Engineer: The binder covers a patch of strands and loops, with one helix residue at its edge, on a DUF1488 domain-containing protein from Betaproteobacteria.

The target sequence is MQIIFPKQSAIDPDTMGVAFPVEVDGVRRRVLISTEALEDHFGGDHNPDKKSVFEANRHIIEAKARQIIESGAQGDVLLRTAMF

The starting design, a 93-residue minibinder, is MSKKEKKLLKKAEMLLKLLDENGYEMFEVIGEEDLFRKFEKVVKKISKKAARKLKKAYKKFKKNPDDEKSAEKYVKEIKEILRETIKELEKKQ

The two are predicted to dock like this:
């Protein structure tokens, strides 16, 4: 299983969390980290710029997404506060 | 302006701001169809005319989705439609 994280990201307008891509064996999938997780674990509770909070902690967040995908998760990956 | 209309205005303004800040990258990350549906949902509650314009812009974009000029044009068209939609809602004040 080859997992690659492109450097793109965007605020999801429905949840206001941060969405970012992952490529799993060449197939593009979407990861979403909740606003709550960013606030609880990455200092987002005092920084309204959630995309900046995400980018500063991207390596840790991507590592969690990798673990979940390697465990067999399919489709969109949702990173909730309890996972950190 | 009603509470419902104030909420719609804030949502349209937020969508415009996010699109202005992220450009086409927003579509690549979230998904082109998913994002179109999110824009359409807000716009059609304010203006059916604007929603028809948005759908036409999306159909035109889908003819050549990998072309950089096509993507830039689509982003520009959505921004104009959002601005028009915001102005239309503000006229009701």
């Amino acid at each position: 299983m080859q997992i690659i994280f492109p450097k793109q990201s965007a605020i999801d307008p429905d949840t206001m969390g941060v969405a970012f891509p992952v490529e799993v064996d060449g197939v593009r999938r979407r990861v979403l980290i909740s606003t709550e997780a960013l606030e609880d674990h990455f200092g987002g509770d005092h920084n309204p710029d959630k995309k900046s909070v995400f980018e500063a902690n991207r390596h840790i967040i991507e590592a969690k997404a990798r673990q979940i995908i390697e465990s067999g998760a399919q489709g969109d990956v949702l990173l909730r506060t309890a996972m950190f | 302006m009603s509470k419902k209309e104030k909420k719609l205005l804030k949502k349209a303004e937020m969508l415009l701001k996010l699109l202005d800040e992220n450009g086409y990258e927003m579509f690549e990350v979230i998904g082109e169809e998913d994002l179109f549906r999110k824009f359409e949902k807000v716009v059609k509650k304010i203006s059916k005319k604007a929603a028809r314009k948005l759908k036409k812009a999306y159909k035109k974009f889908k003819k050549n989705p990998d072309d950089e000029k096509s993507a830039e044009k689509y982003v520009k068209e959505i921004k104009e439609i959002l601005r028009e939609t915001i102005k239309e809602l503000e006229k009701k004040q």

Where do the two meet?

Analyst: The binder's first three helices lie over the target's stretch from Q8 to D14 and reach nearby residues, including M16, P21, R28, R30 and K51. All structures and outcomes here are model predictions, with no experimental measurement behind them.

Engineer: Verdict on D34A?

Analyst: Predicted to be detrimental. D34, in the binder's third helix, forms a salt bridge with the target's R30. Alanine has no charge to offer, and the variant has no reliable docked position, which suggests that the starting design leans on that pairing. The mutation is dropped.

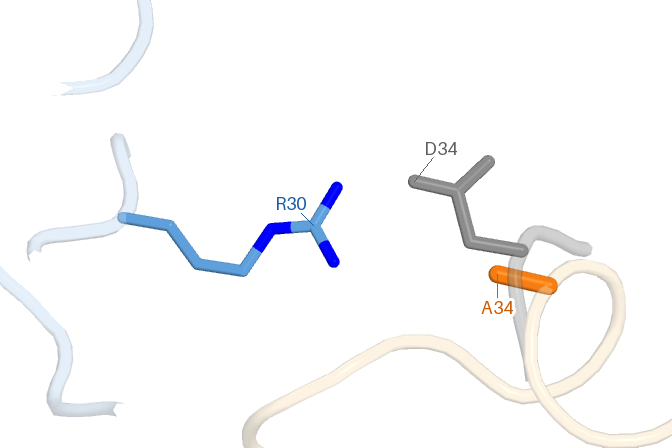
D34A beside target R30, with the old side chain gray, the new one orange and target residues blue. Each close-up shows one of several predicted models, with close polar atoms joined by dashes; some don't hold up in repeat predictions, and the text doesn't count them.

Engineer: What does K10R+L15H+M26Y do to predicted affinity?

Analyst: Raises it greatly, making this the best design so far. Binder position 10 has no steady contact either way. H15 in the first helix and Y26 in the second only graze the target, where L15 rested on its P13 and M26 on its A10 and P13. Meanwhile, the binder's N22 trades a hydrogen bond to target K51 for one to the I11 backbone, and binder I30 settles against target D12. A shift in seating may explain the gain, but no single mutation can be credited.

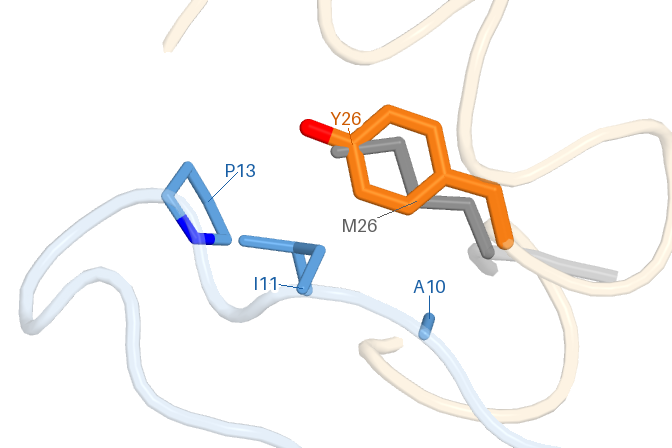
M26Y with target A10, I11 and P13.

Engineer: What consequence does L18N have in the model?

Analyst: Predicted binding becomes stronger, and N18 is carried forward. In the first helix, L18 lies against the target's I11, P13 and M16. Asparagine instead touches A10 and hydrogen-bonds to the I11 backbone, which binder N22 releases. Binder K11 also gains a salt bridge to target D14. A short amide plausibly suits this spot because it can satisfy an exposed backbone group on a strand, as leucine cannot.

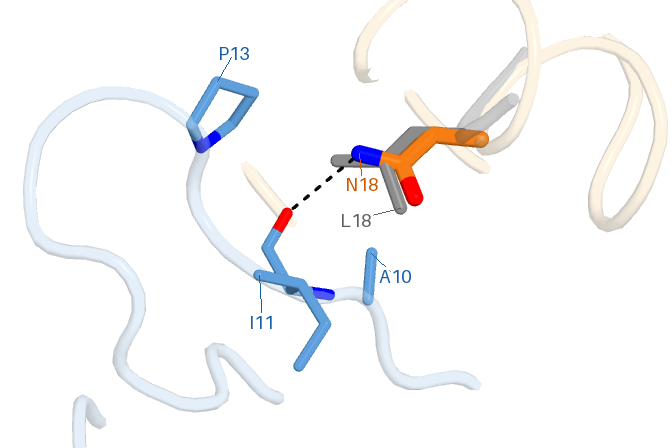
L18N with target A10, I11 and P13, the old binder laid onto the new pose.

Engineer: Does E25K+K38Q make the binder bind better in the prediction?

Analyst: Yes, computed binding goes up, and both mutations stay. Position 25, in the binder's second helix, loses its hydrogen bond to target Q8 but still leans on it. In the third helix, K38's salt bridges to target D12 and D14 give way to Q38's hydrogen bond to D12 and packing on D14. Binder I30 picks up contact with D12 too. Charge pairing is apparently dispensable here, though either mutation could supply the gain.

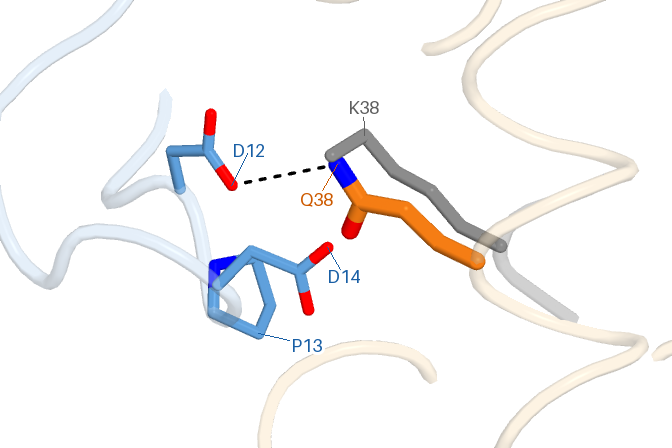
K38Q with target D12, P13 and D14.

Engineer: Verdict on N18F+K25H?

Analyst: Strongly detrimental in the model. F18 spreads across the target's A10, I11 and K51 but cannot make asparagine's hydrogen bond to the I11 backbone. H25 rests on target Q8 as lysine does. The lost bond is a reasonable suspect, although histidine may share the blame.

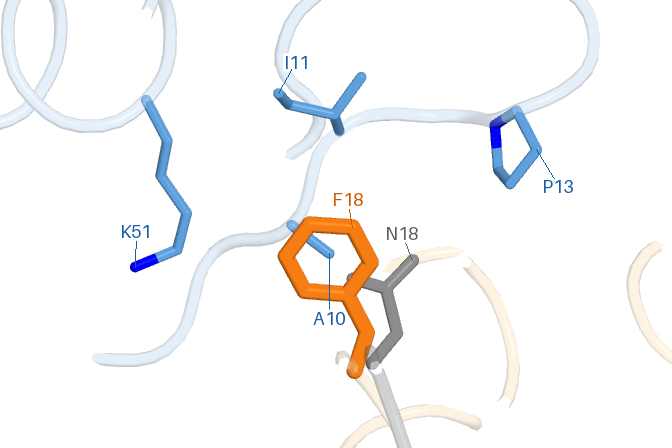
N18F with target A10, I11, P13 and K51.

Engineer: What does N18H+Q38M do to expected affinity?

Analyst: Reduces it sharply. H18 keeps both the contact with target A10 and the bond to the I11 backbone. M38 stays on target D14 but cannot replace glutamine's hydrogen bond to D12. Elsewhere, binder E21 loses a salt bridge to target K51, and binder N22 a bond to the S9 backbone. Keeping the bond at 18 is therefore no guarantee; ring shape or the change at 38 may matter.

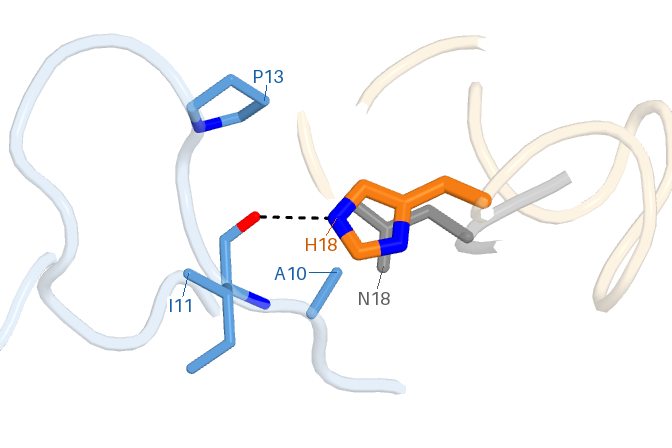
N18H with target A10, I11 and P13.

Engineer: What consequence does H15F+N18K+D34W have?

Analyst: Predicted binding becomes much weaker. The binder gives up H15, which sits on target P13, the amide that bonds to the I11 backbone, and the acid paired with R30. All the replacements are larger, so crowding is conceivable, but without a trustworthy pose their contacts cannot be read.

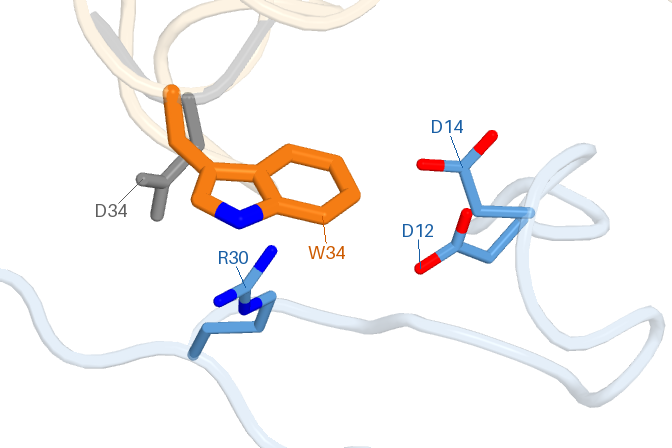
D34W with target D12, D14 and R30, the variant laid onto the earlier design's pose.

Engineer: Does Q38Y improve modelled binding?

Analyst: No, it is predicted to bind far worse. Like glutamine, tyrosine hydrogen-bonds to target D12 and rests on D14, but binder I30 loses its contact with D12. The bulky ring may disturb the neighboring fit, though the contacts hardly explain so large a drop.

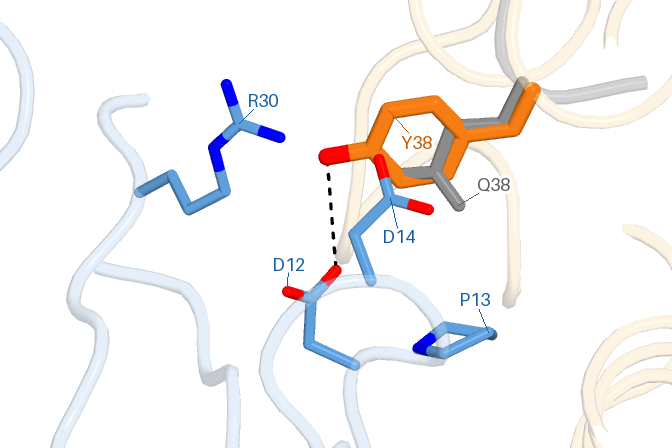
Q38Y with target D12, P13, D14 and R30.

Engineer: Verdict on E28G?

Analyst: Neutral in the prediction, so the best design so far keeps E28. This second-helix residue bonds to target R28 through its own backbone, whereas glycine only brushes R28 and P21. The glutamate side chain seems to contribute little.

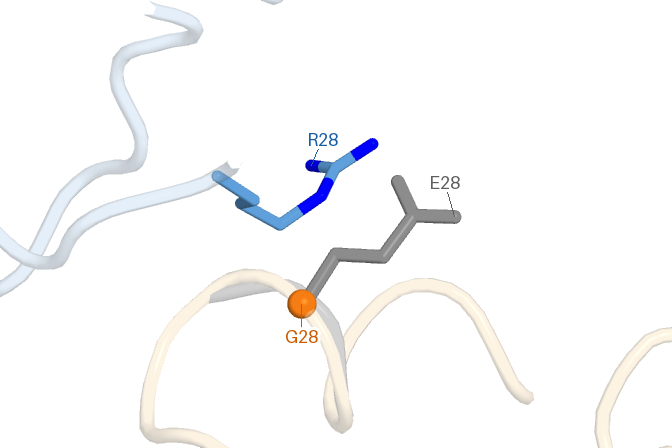
E28G with target R28.

Engineer: What does K25D+I30M+N64A do to computed affinity?

Analyst: Reduces it. D25 still touches target Q8, and M30 still touches D12, but the backbone hydrogen bond from binder position 30 to target R30 disappears. Binder N18 also leaves target A10, and N22 releases the S9 backbone. Position 64, in a binder loop, makes no steady contact. The interface seems to loosen, with no clear culprit.

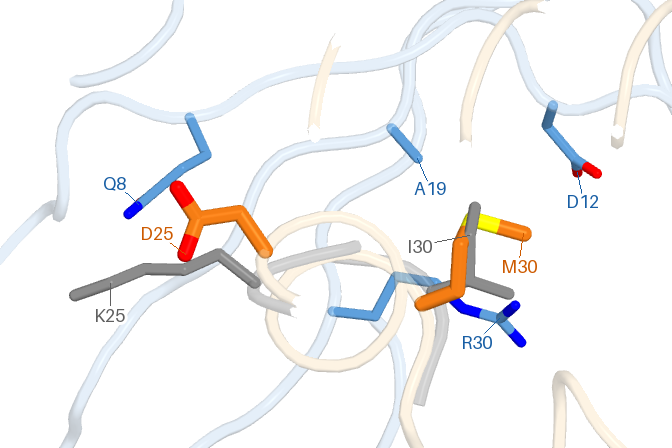
I30M and K25D with target Q8, D12, A19 and R30.

Engineer: What consequence does M14I+N18Q+I30A have?

Analyst: Modelled binding becomes much weaker. I14 preserves the binder's contacts with target I11, P13 and M16, and Q18 still bonds to the I11 backbone. A30, however, loses target D12 and scarcely reaches R30, and the salt bridge from binder E21 to target K51 breaks. Alanine may leave a gap, or the longer amide may displace the first helix.

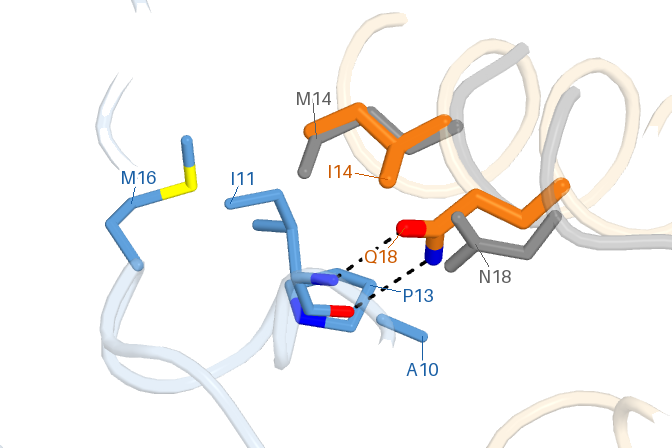
M14I and N18Q with target A10, I11, P13 and M16.

Engineer: Does N18Y+G31N help predicted binding?

Analyst: No, it is expected to bind far worse, and no dependable pose emerges. Tyrosine puts a large ring where asparagine meets the target's A10 and I11. Binder G31, a loop residue that skims target R28, may also allow a backbone shape that asparagine holds less easily. Either could disrupt docking.

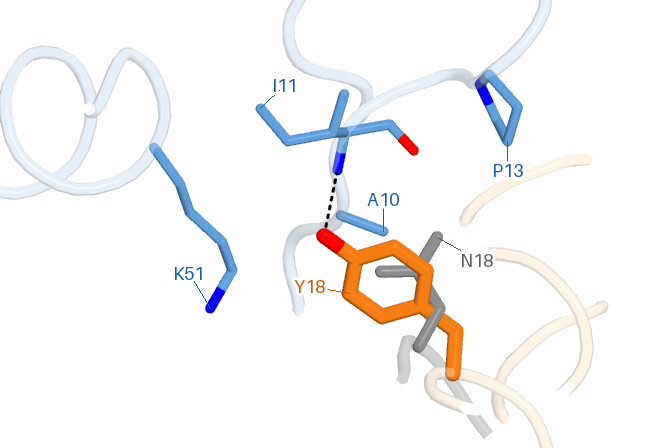
N18Y with target A10, I11, P13 and K51.

Engineer: Verdict on N22S+K25W+Y26F?

Analyst: Predicted to be highly detrimental. Beforehand, binder N22 bonds to the target's S9 backbone, K25 lies on Q8 and Y26 on A10. The variant shortens the first, enlarges the second and strips the hydroxyl from the third. Its placement is too uncertain to show which matters.

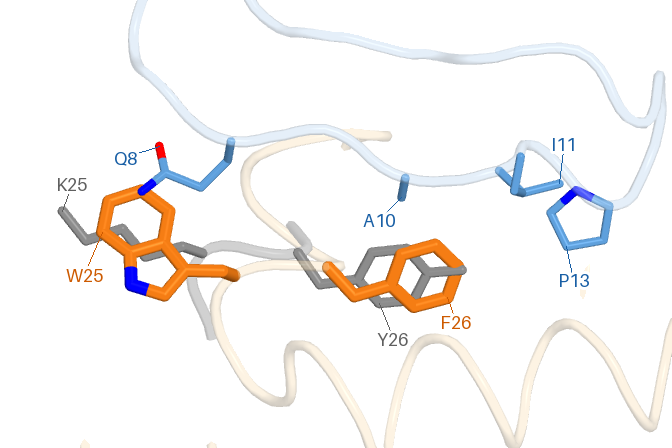
Y26F and K25W with target Q8, A10, I11 and P13.

Engineer: What does N22L+E28G+I30M do to modelled affinity?

Analyst: Raises it, and all three join the best design so far. At the end of the first helix, L22 exchanges asparagine's bond to the target's S9 backbone for packing against Q8. G28 and M30 keep their backbone bonds to target R28 and R30, and M30 still covers D12, while binder N18 slips off A10. Since E28G is neutral alone and I30M also appears in a losing variant, leucine's nonpolar contact is a tempting explanation, but it is never isolated.

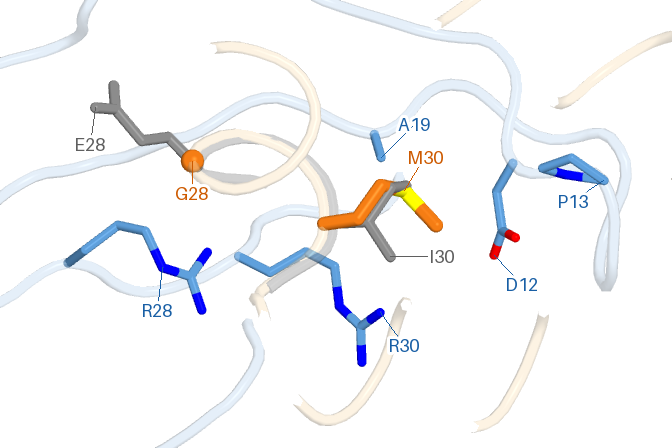
I30M and E28G with target D12, P13, A19, R28 and R30.

Engineer: What consequence does F39M have?

Analyst: Essentially none; predicted binding is unchanged. Neither side chain at this third-helix position steadily touches the target, and both are hydrophobic, so F39 stays.

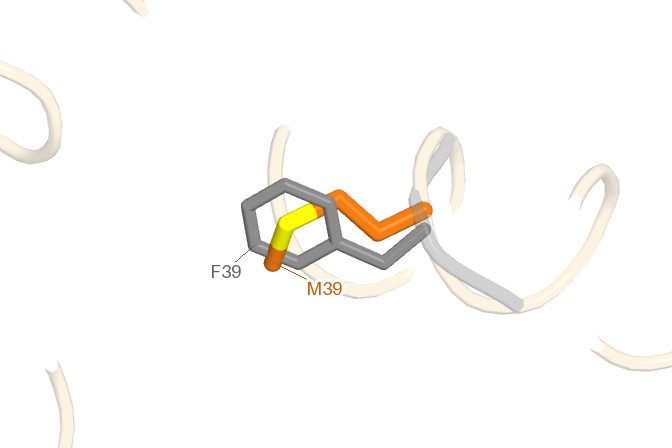
F39M, with no target residue close enough to be drawn.

Engineer: Does A12L+M14T+D34A bind better in the model?

Analyst: No, predicted binding stays about the same. Binder position 12 makes no steady contact, and T14 holds target I11 and P13 but falls short of M16. A34 loses the R30 salt bridge, and binder M30 its backbone bond there, while Q38 gains a hydrogen bond to target D14. Alanine also removes a like charge near target D76, which might offset the losses. The mutations are not kept.

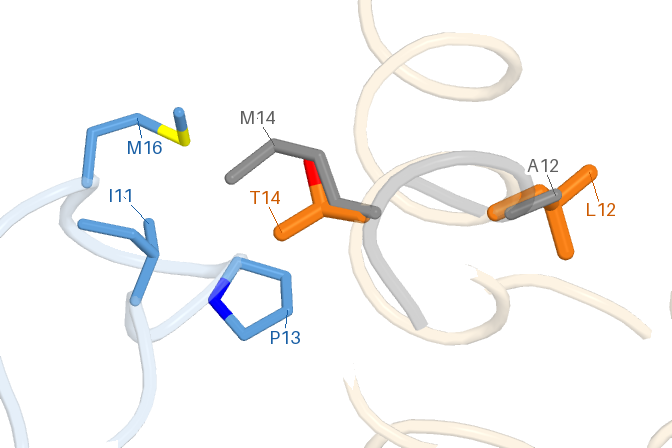
M14T and A12L with target I11, P13 and M16.

Engineer: Verdict on M14T+A51V?

Analyst: Neutral, as computed. T14 again misses target M16, and V51, in the binder's fourth helix, has no steady contact. Binder M30 and Q38 both release target D12 without evident cost, so those contacts may be individually modest.

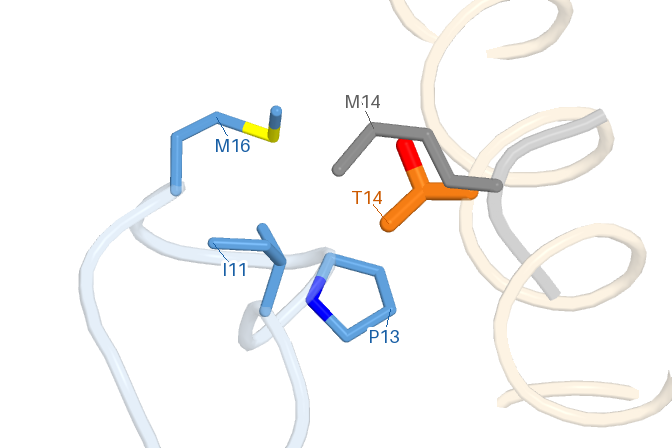
M14T with target I11, P13 and M16.

Engineer: What does M14T+K76E+Q93N do to predicted affinity?

Analyst: Leaves it about the same. Binder positions 76 and 93 have no steady target contact, and threonine keeps I11 and P13. Binder N18 regains target A10, while G28 loses its bond to R28 and M30 leaves D12. Reaching target M16 appears optional.

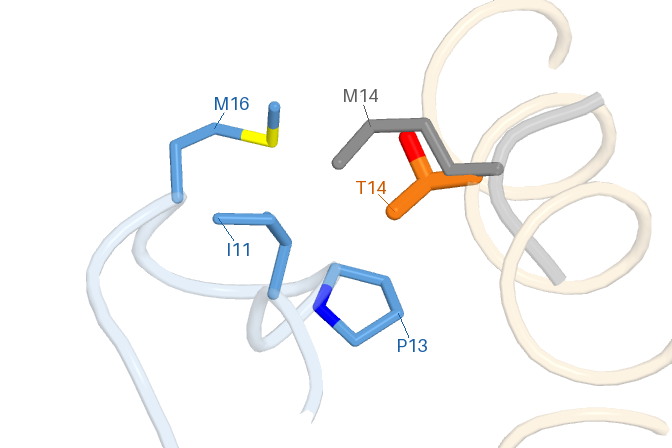
M14T with target I11, P13 and M16.

Engineer: What consequence does M14T+D34A+K91D have?

Analyst: Computed binding is roughly unchanged. T14 behaves as before, and D91, in the binder's fifth helix, has no steady contact. Target R30 loses its salt bridge to position 34 and its bond to the M30 backbone. D34A hurts the starting design yet is tolerated here, perhaps because the rest of the interface now holds the pose.

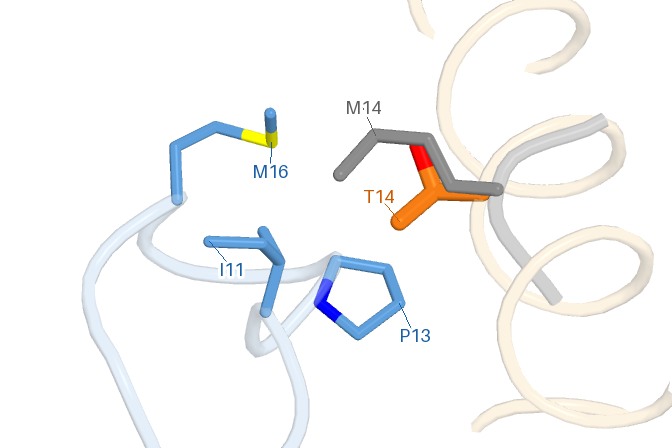
M14T with target I11, P13 and M16.

Engineer: Which design is best overall?

Analyst: The one carrying K10R+L15H+L18N+N22L+E25K+M26Y+E28G+I30M+K38Q. It is predicted to bind far better than the start, with a confidently modelled interface.

Its sequence is MSKKEKKLLRKAEMHLKNLDELGYKYFGVMGEEDLFRQFEKVVKKISKKAARKLKKAYKKFKKNPDDEKSAEKYVKEIKEILRETIKELEKKQ

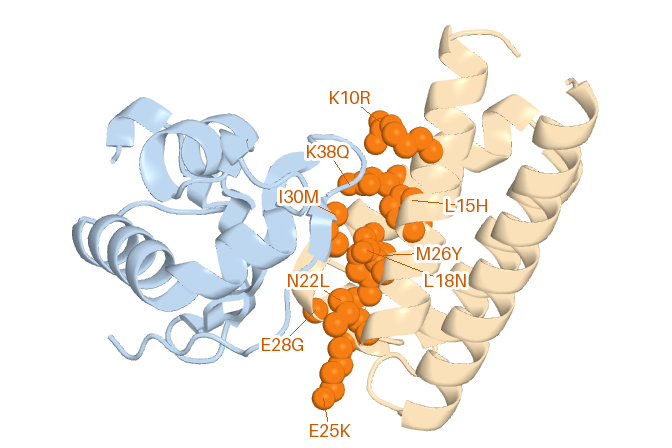
The whole final complex, with the target pale blue, the binder pale orange and side chains that differ from the start as orange spheres.

Engineer: What does this target want from a binder?

Analyst: The predictions favor a close fit along the target's Q8 to D14. The clearest preferences are asparagine at binder position 18, bonding to the I11 backbone, and glutamine at 38, beside D12 and D14. Tyrosine at 38 fares much worse, as does every variant replacing N18, though always alongside other mutations.

Around those, the favored binder covers target P13 with K11, M14 and H15, A10 with Y26, and Q8 with L22 and K25. Its V29 lies against target Q8, S9, A19 and P21, and G28 and M30 offer backbone bonds to R28 and R30. Salt bridges join binder K11, E21 and D34 to target D14, K51 and R30 respectively, though D34 seems expendable in the improved design and position 14 tolerates threonine.

The predictions argue against aromatic rings at 18 and 38 and, less directly, against rings at 25 or alanine at 30. They favor compact polar groups that fit over added bulk or charge pairing for its own sake.